# Reading a nanobody interface with a DUF1659 protein

The target is a small protein containing a DUF1659 domain, and the binder is a 118-residue nanobody.

Target sequence: MANSTITASVFVMNLDGGLDEKGEQILLAKSFRNIKPAASYDGLLAVAQQLAPLQKHALLSIERNDTAEITG

Starting nanobody: QVQLQESGGGLVQAGGSLRLSCAASGYTPSIKNLGWYRQAPGKEREFVAAILTGGLTQYADSVKGRFTISRDNAKNTVYLQMNSLKPEDTAVYYCAAFVSGREPRMYWGQGTQVTVSS

Folding the sequences together gives this model.
């Protein structure tokens, strides 16, 4: 029987960086490593809302990337 | 490919209201963010409002309390209710969609003109 254990969780905010000199969209990613697997999604959302909203960078999406070890 | 079609722009007197609509079609399940930007003559395009897939809304400081963004998931349509309009709100308003994934991308509509007369 195989099992999985989350060994790392990374919170990622994708932000609108505006336009470059050629008029192309700049997309920014900000990662927060070492979040606990049990961290609440409501809590992560609140942090994103405080960090991004008015630094001239609109929040485009948030995501959580979990790395799991599969053992058997 | 995502396609965006704006509607609802026009001429309105200061203090008035308009409601913009943007219908998204194509590969819409990947859309993580639908929103509005605007560009006034001689100025850079600026963020106005957006709604993420989970319902989180964002507004530029200049429109907070006056504009409301909402989404009809069944129709893949986002709305911008613009109240208490000011001449400085005059701009072309662009619908924008953010698609996440291995190659994140913004898609843009053709724009709809909003003109607020004093």
């Amino acid at each position: 029987m195989a099992n999985s254990t989350i060994t790392a969780s990374v919170f990622v905010m994708n932000l609108d960086g505006g336009l470059d000199e050629k008029g192309e969209q700049i997309l920014l990613a900000k990662s927060f490593r070492n979040i606990k697997p049990a961290a609440s999604y409501d809590g992560l959302l609140a942090v994103a809302q405080q960090l991004a909203p008015l630094q001239k960078h609109a929040l485009l999406s948030i995501e959580r990337n979990d790395t799991a070890e599969i053992t058997g | 490919q995502v396609q965006l079609q704006e509607s609802g722009g026009g001429l309105v007197q200061a203090g008035g209201s308009l409601r913009l609509s943007c219908a998204a079609s194509g590969y819409t399940p990947s859309i993580k963010n639908l929103g509005w930007y605007r560009q006034a003559p001689g100025k850079e395009r600026e963020f106005v409002a957006a709604i993420l897939t989970g319902g989180l809304t964002q507004y530029a400081d200049s429109v907070k309390g006056r504009f409301t963004i909402s989404r009809d998931n069944a129709k893949n349509t986002v709305y911008l209710q613009m109240n208490s309009l000011k001449p400085e709100d005059t701009a072309v308003y662009y619908c924008a969609a953010f698609v996440s994934g291995r190659e994140p991308r913004m898609y843009w509509g053709q724009g709809t003109q909003v003109t607020v007369s004093s």

The site centers on the target's Ala58, Leu59, Leu60 and Ser61, where a loop runs into a strand. Strand residues Asn14, Asp16, Gln25 and Leu27 and helix residues Leu45 and Gln49 also meet the nanobody. Numbering is sequential along each chain and follows no antibody scheme.

All structures and binding changes here are computed predictions, not experimental observations. Each candidate makes replacements in the baseline, the best nanobody so far, and is compared with it.

## 1. F98M/R105S

In the binder's CDR3, Phe98 rests against target Asn14, Leu27, Leu60 and Ser61, while Arg105 grazes Leu27. Does the F98M/R105S variant lose affinity for the target?

Prediction: Yes, affinity is lost, and the baseline stays. The candidate cannot be placed reliably on the target. Flexible methionine may fill this patch less well than a ring, but the loss of arginine could also matter.

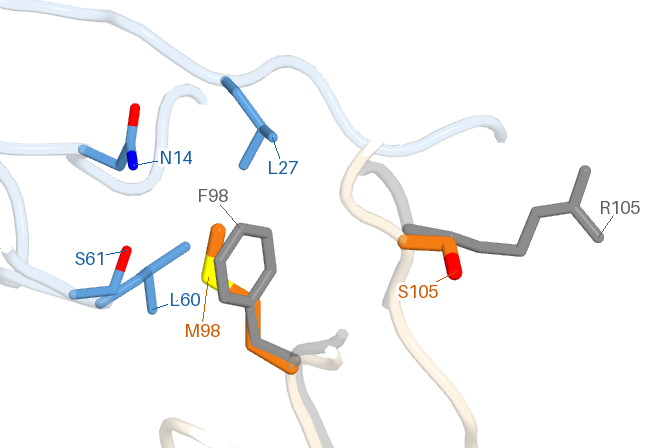
F98M/R105S beside target Asn14, Leu27, Leu60 and Ser61, with old side chains gray, new ones orange and target residues blue. Each close-up shows one of several predicted models, with close polar atoms joined by dashes; some don't hold up in repeat predictions, and the text doesn't count them.

## 2. N33Y/F98K

Binder Asn33, in CDR1, hydrogen-bonds to the backbone of target Leu59 and Leu60 and leans on Leu60, which binder Phe98 also covers. After N33Y/F98K, how well does this binder bind?

Prediction: Probably less well than before, so neither replacement is kept. No dependable bound arrangement emerges. Tyrosine may crowd the target backbone, and lysine would bring a charge against leucines.

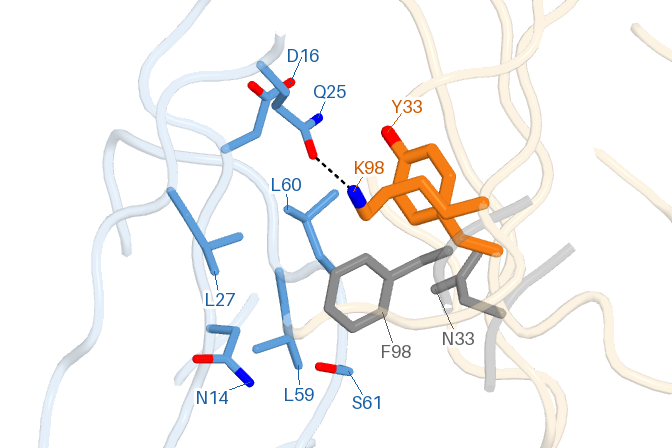
N33Y/F98K with target Asn14, Leu27, Leu59, Leu60 and Ser61.

## 3. Q58F/Y59W

In CDR2, binder Gln58 lies against target Leu59 and hydrogen-bonds to its backbone. Binder Tyr59 only brushes target Leu54. Is Q58F/Y59W likely to make the binder stickier toward the target?

Prediction: No, likely less sticky, and the baseline stands. With the binding geometry uncertain, contacts offer no explanation, though the larger side chains may simply not fit.

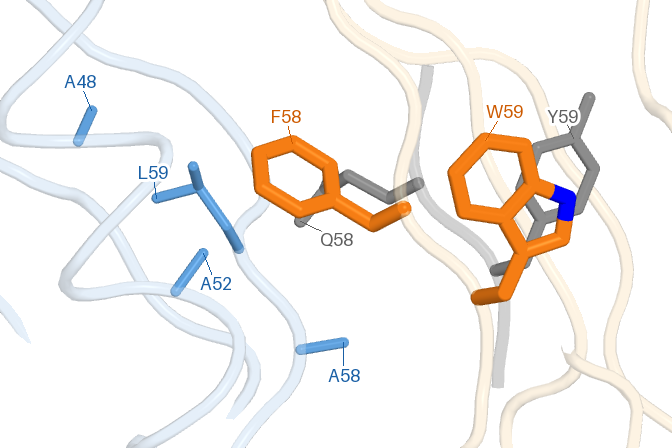
Q58F/Y59W near target Ala48, Ala52, Ala58 and Leu59.

## 4. K32R/P104K

Binder Lys32, in CDR1, touches target Ser61, and Pro104, in CDR3, scarcely reaches target Leu27. Is K32R/P104K a gain, a loss or neutral for binding?

Prediction: Gain, and this candidate becomes the baseline. Arg32 keeps the Ser61 contact, while Lys104 meets target Asn14 and forms a salt bridge with Glu63. The new charge pair is a plausible cause, although Arg32 may contribute.

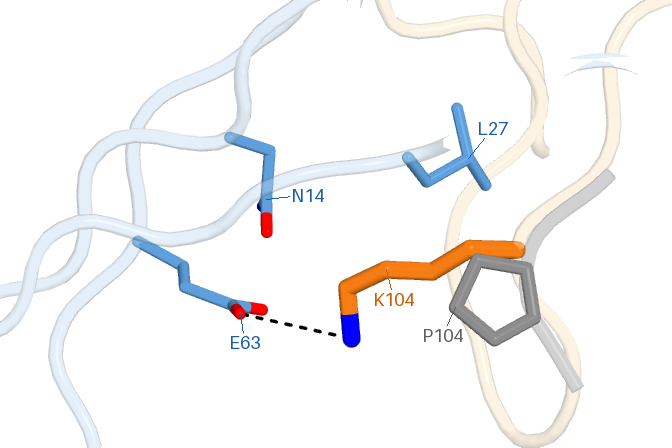
P104K beside target Asn14, Leu27 and Glu63.

## 5. G54V/M106W

Binder Gly54, in CDR2, has no lasting contact with the target. Met106, in CDR3, lies against target Gln25 and Leu60. Does the G54V/M106W variant lose affinity?

Prediction: No, it gains a great deal of affinity, and both replacements enter the baseline. Val54 reaches Leu45 on the target helix, and Trp106 covers Asp16 as well as Gln25 and Leu60. Binder Glu44, Gln58 and Lys104 pick up target Leu19, Ala58 and Leu27, respectively, while Phe98 leaves Asn14. The larger side chains probably bury more surface, though their shares cannot be separated.

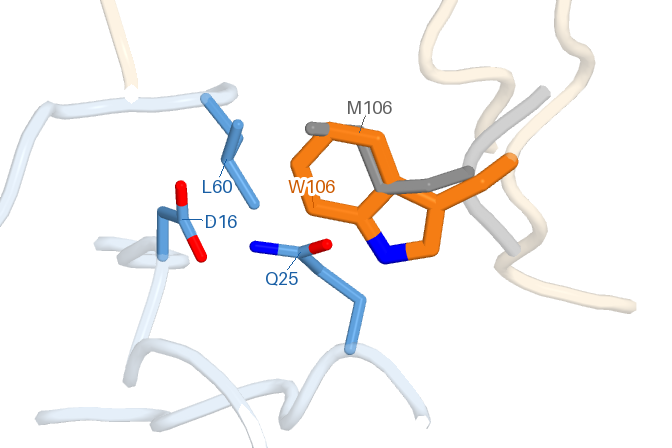
M106W against target Asp16, Gln25 and Leu60.

## 6. R32K/L52D

Binder Arg32 touches target Ser61, and Leu52, in CDR2, sits on target Leu59 and Leu60. After R32K/L52D, how well does this binder bind?

Prediction: Probably less well than before, and the baseline is unchanged. Lys32 still reaches Ser61, but Asp52 makes no stable contact and binder Val54 loses target Leu45. A carboxylate is a poor partner for leucines, which makes Asp52 a likely contributor.

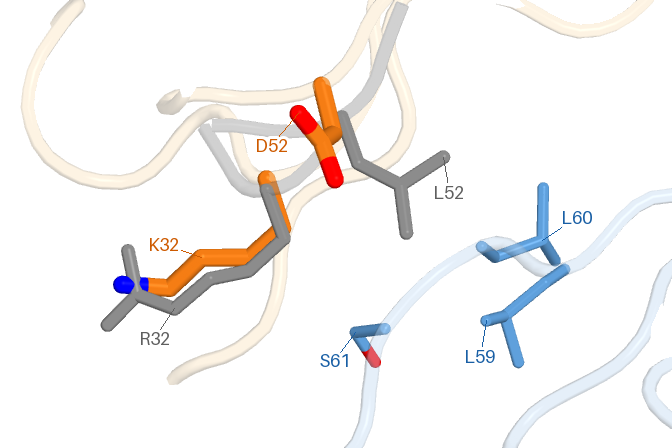
R32K/L52D with target Leu59, Leu60 and Ser61.

## 7. R32N/L52Y

The same binder positions change again: Arg32 on target Ser61, and Leu52 on target Leu59 and Leu60. Is R32N/L52Y likely to make the binder stickier?

Prediction: No, likely less sticky, so the candidate is dropped. Asn32 retains Ser61. Tyr52 spreads over target Leu45, Leu59, Leu60 and Ser61 and hydrogen-bonds to the Ile62 backbone, but binder Asn33 loses its bond to Leu60. The ring may disturb its neighbor, or arginine may be missed; a wider footprint need not be a better one.

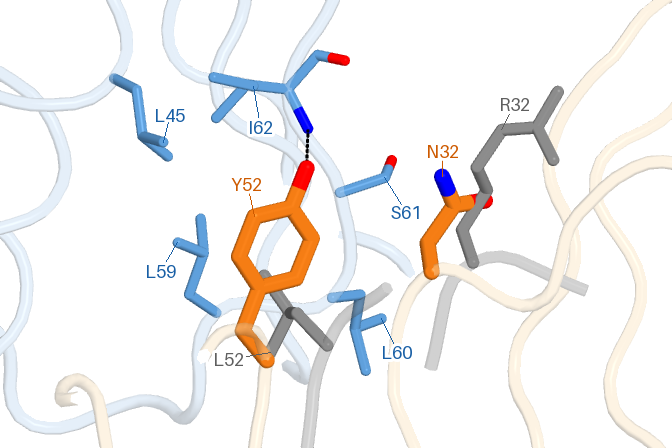
R32N/L52Y among target Leu45, Leu59, Leu60, Ser61 and Ile62.

## 8. N33S/W106R

Binder Asn33 bonds to the backbone of target Leu59 and Leu60, and Trp106 covers target Asp16, Gln25 and Leu60. Should N33S/W106R be labelled gain, loss or neutral for binding?

Prediction: Neutral, and the baseline holds. Ser33 touches Leu60 without the backbone bonds, and Arg106 trades packing for a hydrogen bond to Gln25. Binder Glu44 and Arg45 release target Leu19 and Tyr37 stops packing against Asp16, while binder Leu56 gains Ala52 and Trp108 gains Leu19. These shifts may roughly cancel.

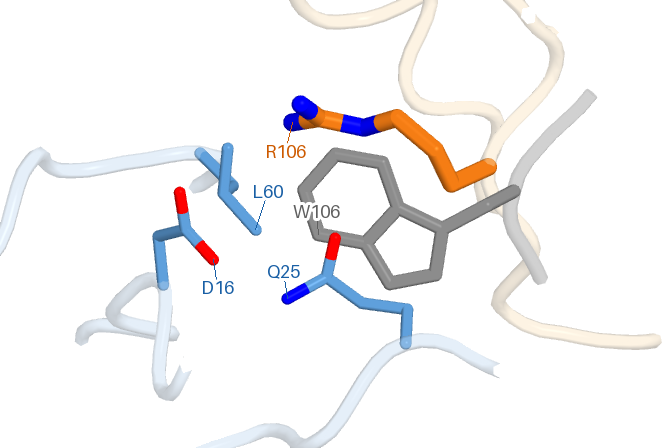
W106R beside target Asp16, Gln25 and Leu60.

## 9. F98L/K104D

Binder Phe98 contacts target Leu27, Leu60 and Ser61. Lys104 touches target Asn14 and Leu27 and pairs with Glu63. Does the F98L/K104D variant lose affinity?

Prediction: Yes, much affinity is lost, and the baseline remains. No credible bound position is found. Aspartate would face Glu63 with a like charge, probably turning attraction into repulsion, while leucine offers less surface than phenylalanine.

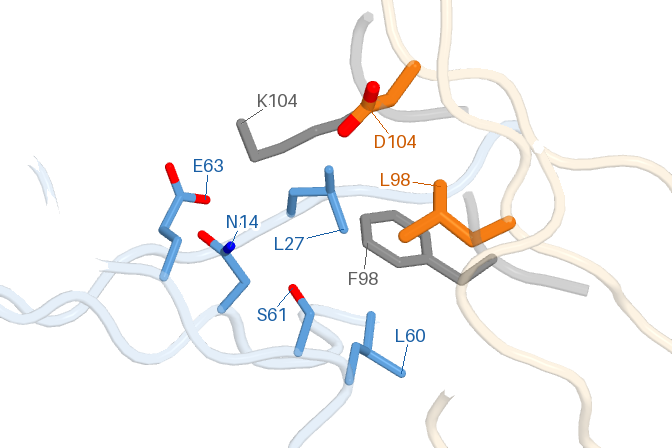
F98L/K104D near target Asn14, Leu27, Leu60, Ser61 and Glu63.

## 10. F98L/S100T

Binder Phe98 again starts on target Leu27, Leu60 and Ser61, while Ser100, also in CDR3, skims Ser61. After F98L/S100T, how well does this binder bind?

Prediction: Probably about as well as before, so the baseline is retained. Leu98 keeps Leu27 and Leu60, and Thr100 has no persistent contact. At target Ser61, binder Leu52 arrives as Arg32 leaves, and binder Asn33 loses its bond to Leu59. Leucine appears tolerable here, which points to K104D as the main trouble in candidate 9.

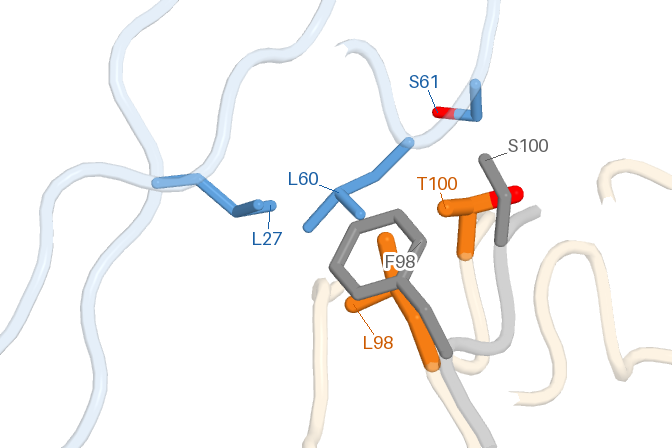
F98L/S100T with target Leu27, Leu60 and Ser61.

## 11. Q58N/F98W

Binder Gln58 touches target Ala58 and Leu59 and bonds to the Leu59 backbone. Phe98 covers target Leu27, Leu60 and Ser61. Is Q58N/F98W likely to make the binder stickier?

Prediction: No, binding is likely unchanged, and the baseline stays. Asn58 preserves the Leu59 interactions but not the Ala58 contact. Trp98 concentrates on Leu60 and bonds to its backbone, while binder Asn33 loses its backbone bonds. The result looks like an exchange of interactions with no net benefit.

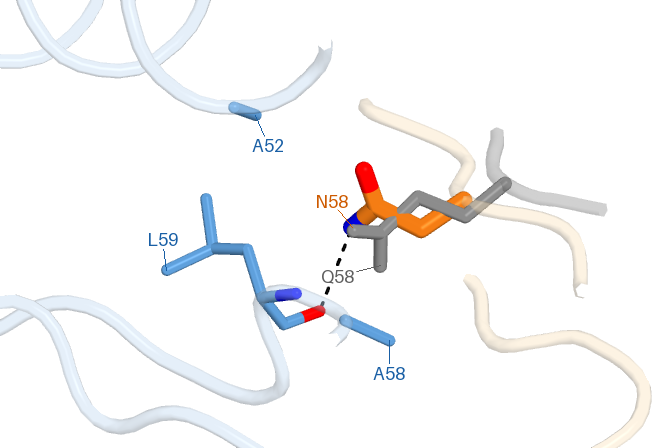
Q58N beside target Ala52, Ala58 and Leu59.

## 12. V54S/W106M

Binder Val54 meets target Leu45, and Trp106 spans target Asp16, Gln25 and Leu60. Is V54S/W106M a gain, a loss or neutral for binding?

Prediction: Loss, so valine and tryptophan stay. Ser54 still touches Leu45, but Met106 misses Asp16. Binder Glu44 and Arg45 lose target Leu19, and Arg45 also loses a hydrogen bond to Gln25. Methionine may support these framework contacts less well, and polar serine may be a poorer match for leucine.

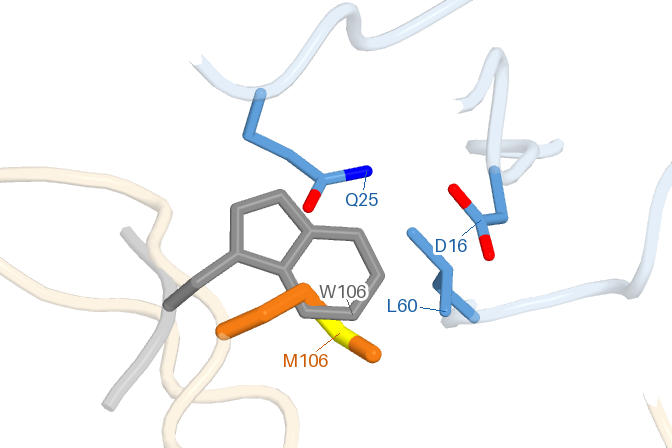
W106M against target Asp16, Gln25 and Leu60.

## 13. N33S/Q58V

Binder Asn33 bonds to the backbone of target Leu59 and Leu60. Gln58 bonds to the Leu59 backbone and touches target Ala58 and Leu59. Does the N33S/Q58V variant lose affinity?

Prediction: No, it gains affinity and becomes the baseline. Ser33 touches Leu60 and bonds to its backbone, Val58 rests on Ala58 and Leu59, and binder Leu52 regains Ser61. The bonds from positions 33 and 58 to Leu59 thus seem dispensable. Compact side chains may fit more snugly, with valine suiting its nonpolar neighbors, but neither replacement is tested alone.

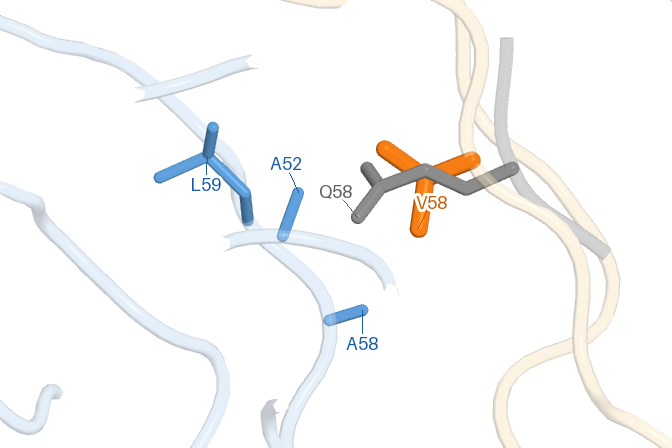
Q58V beside target Ala52, Ala58 and Leu59.

## 14. S33K/F98N

Binder Ser33 holds the backbone of target Leu60, and Phe98 now contacts target Asn14, Leu27, Leu60 and Ser61. After S33K/F98N, how well does this binder bind?

Prediction: Probably far less well than before, and the candidate is discarded. Its placement on the target is unresolved. A long, charged lysine and a polar asparagine both seem ill suited to the greasy surface around Leu60.

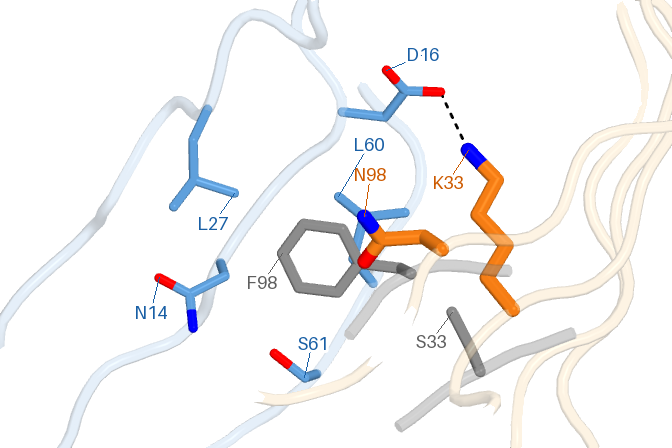
S33K/F98N near target Asn14, Asp16, Leu27, Leu60 and Ser61.

## 15. R32Y/S33G

In CDR1, Arg32 touches target Ser61, while Ser33 contacts and hydrogen-bonds to target Leu60. Is R32Y/S33G likely to make the binder stickier?

Prediction: No, likely much less sticky, leaving the baseline in place. Tyr32 keeps Ser61, but Gly33 disengages. Binder Leu52 loses Ser61, and Trp106 loses target Asp16. Removing the serine side chain may cost an anchor and loosen the loop, though tyrosine could share the blame.

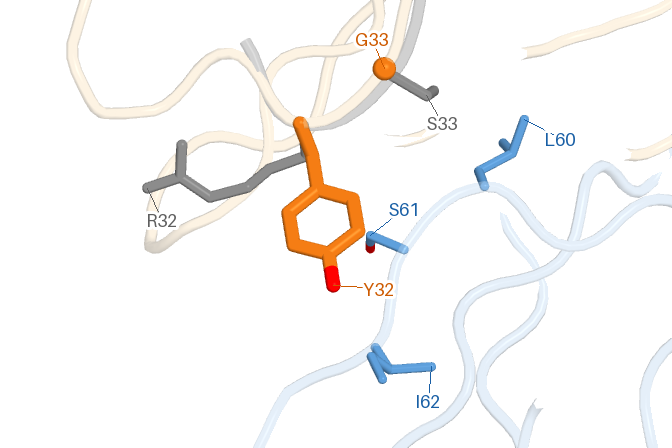
R32Y/S33G with target Leu60, Ser61 and Ile62.

## 16. R32K/K104R

Binder Arg32 contacts target Ser61, and Lys104 touches target Asn14 and Leu27 while pairing with Glu63. Should R32K/K104R be labelled gain, loss or neutral for binding?

Prediction: Loss, and the baseline is kept. Lys32 retains Ser61, and Arg104 retains Leu27 and the salt bridge; only the Asn14 contact disappears. So small a change does not fully explain the result, but it suggests that shape matters alongside charge.

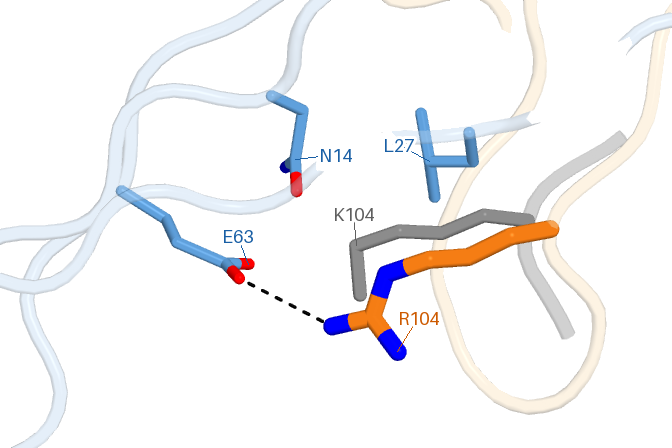
K104R beside target Asn14, Leu27 and Glu63.

## 17. S33V/F98L

Binder Ser33 bonds to the backbone of target Leu60, and Phe98 spans target Asn14, Leu27, Leu60 and Ser61. Does the S33V/F98L variant lose affinity?

Prediction: Yes, affinity is lost, and the baseline stands. Val33 makes no sustained contact, and Leu98 keeps only Leu27. Binder Tyr37 and Phe47 gain target Gln25 and Leu60, but Arg32, Arg45 and Trp106 lose Ser61, Leu19 and Asp16, respectively. Since leucine is tolerated in candidate 10, the missing serine hydroxyl is a reasonable suspect, although the baselines differ.

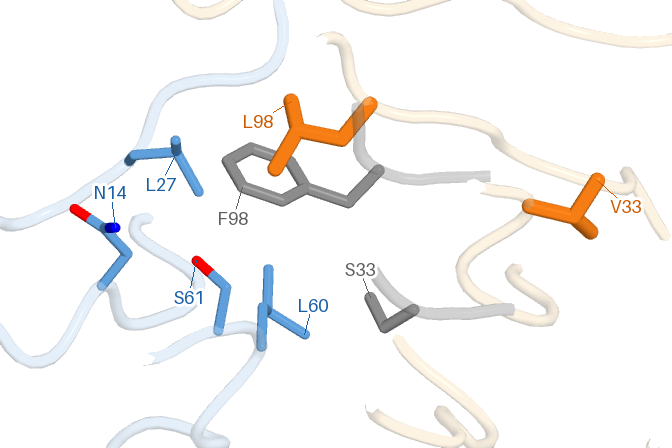
S33V/F98L with target Asn14, Leu27, Leu60 and Ser61.

## The resulting design

The best design is candidate 13, which carries K32R/N33S/G54V/Q58V/P104K/M106W. It is predicted to bind far better than the starting nanobody, with moderate confidence in the modelled interface.

Final nanobody: QVQLQESGGGLVQAGGSLRLSCAASGYTPSIRSLGWYRQAPGKEREFVAAILTVGLTVYADSVKGRFTISRDNAKNTVYLQMNSLKPEDTAVYYCAAFVSGREKRWYWGQGTQVTVSS

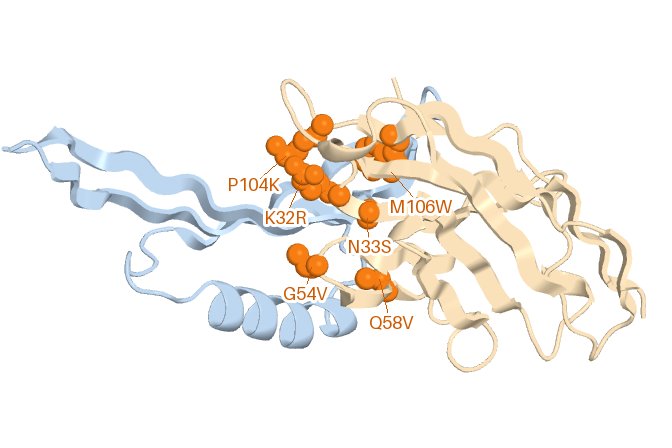
The whole final complex, with the target pale blue, the binder pale orange and side chains that differ from the start as orange spheres.

## What this target wants

Because the replacements come in pairs, individual preferences are inferences. The predictions favor nonpolar coverage of the target's Ala58 to Ser61 stretch, using binder Leu52, a compact Val58 and Phe98, which also reaches target Leu27. Leucine or tryptophan at 98 can be tolerated. Position 33 appears to need a small polar side chain able to bond to the Leu60 backbone, with serine in the best design.

Around this core, the predictions favor binder Val54 against target Leu45, a broad Trp106 across Asp16, Gln25 and Leu60, Lys104 opposite Glu63, and Arg32 beside Ser61. Framework residues Tyr37, Glu44, Arg45, Phe47 and Trp108 extend the contact over target Asp16, Leu19, Gln25 and Ala58.

The predictions argue against negative charge at binder positions 52 and 104, lysine or asparagine at 98, and bulky rings at 52 or 58. At position 33, they disfavor both large side chains and those unable to hydrogen-bond.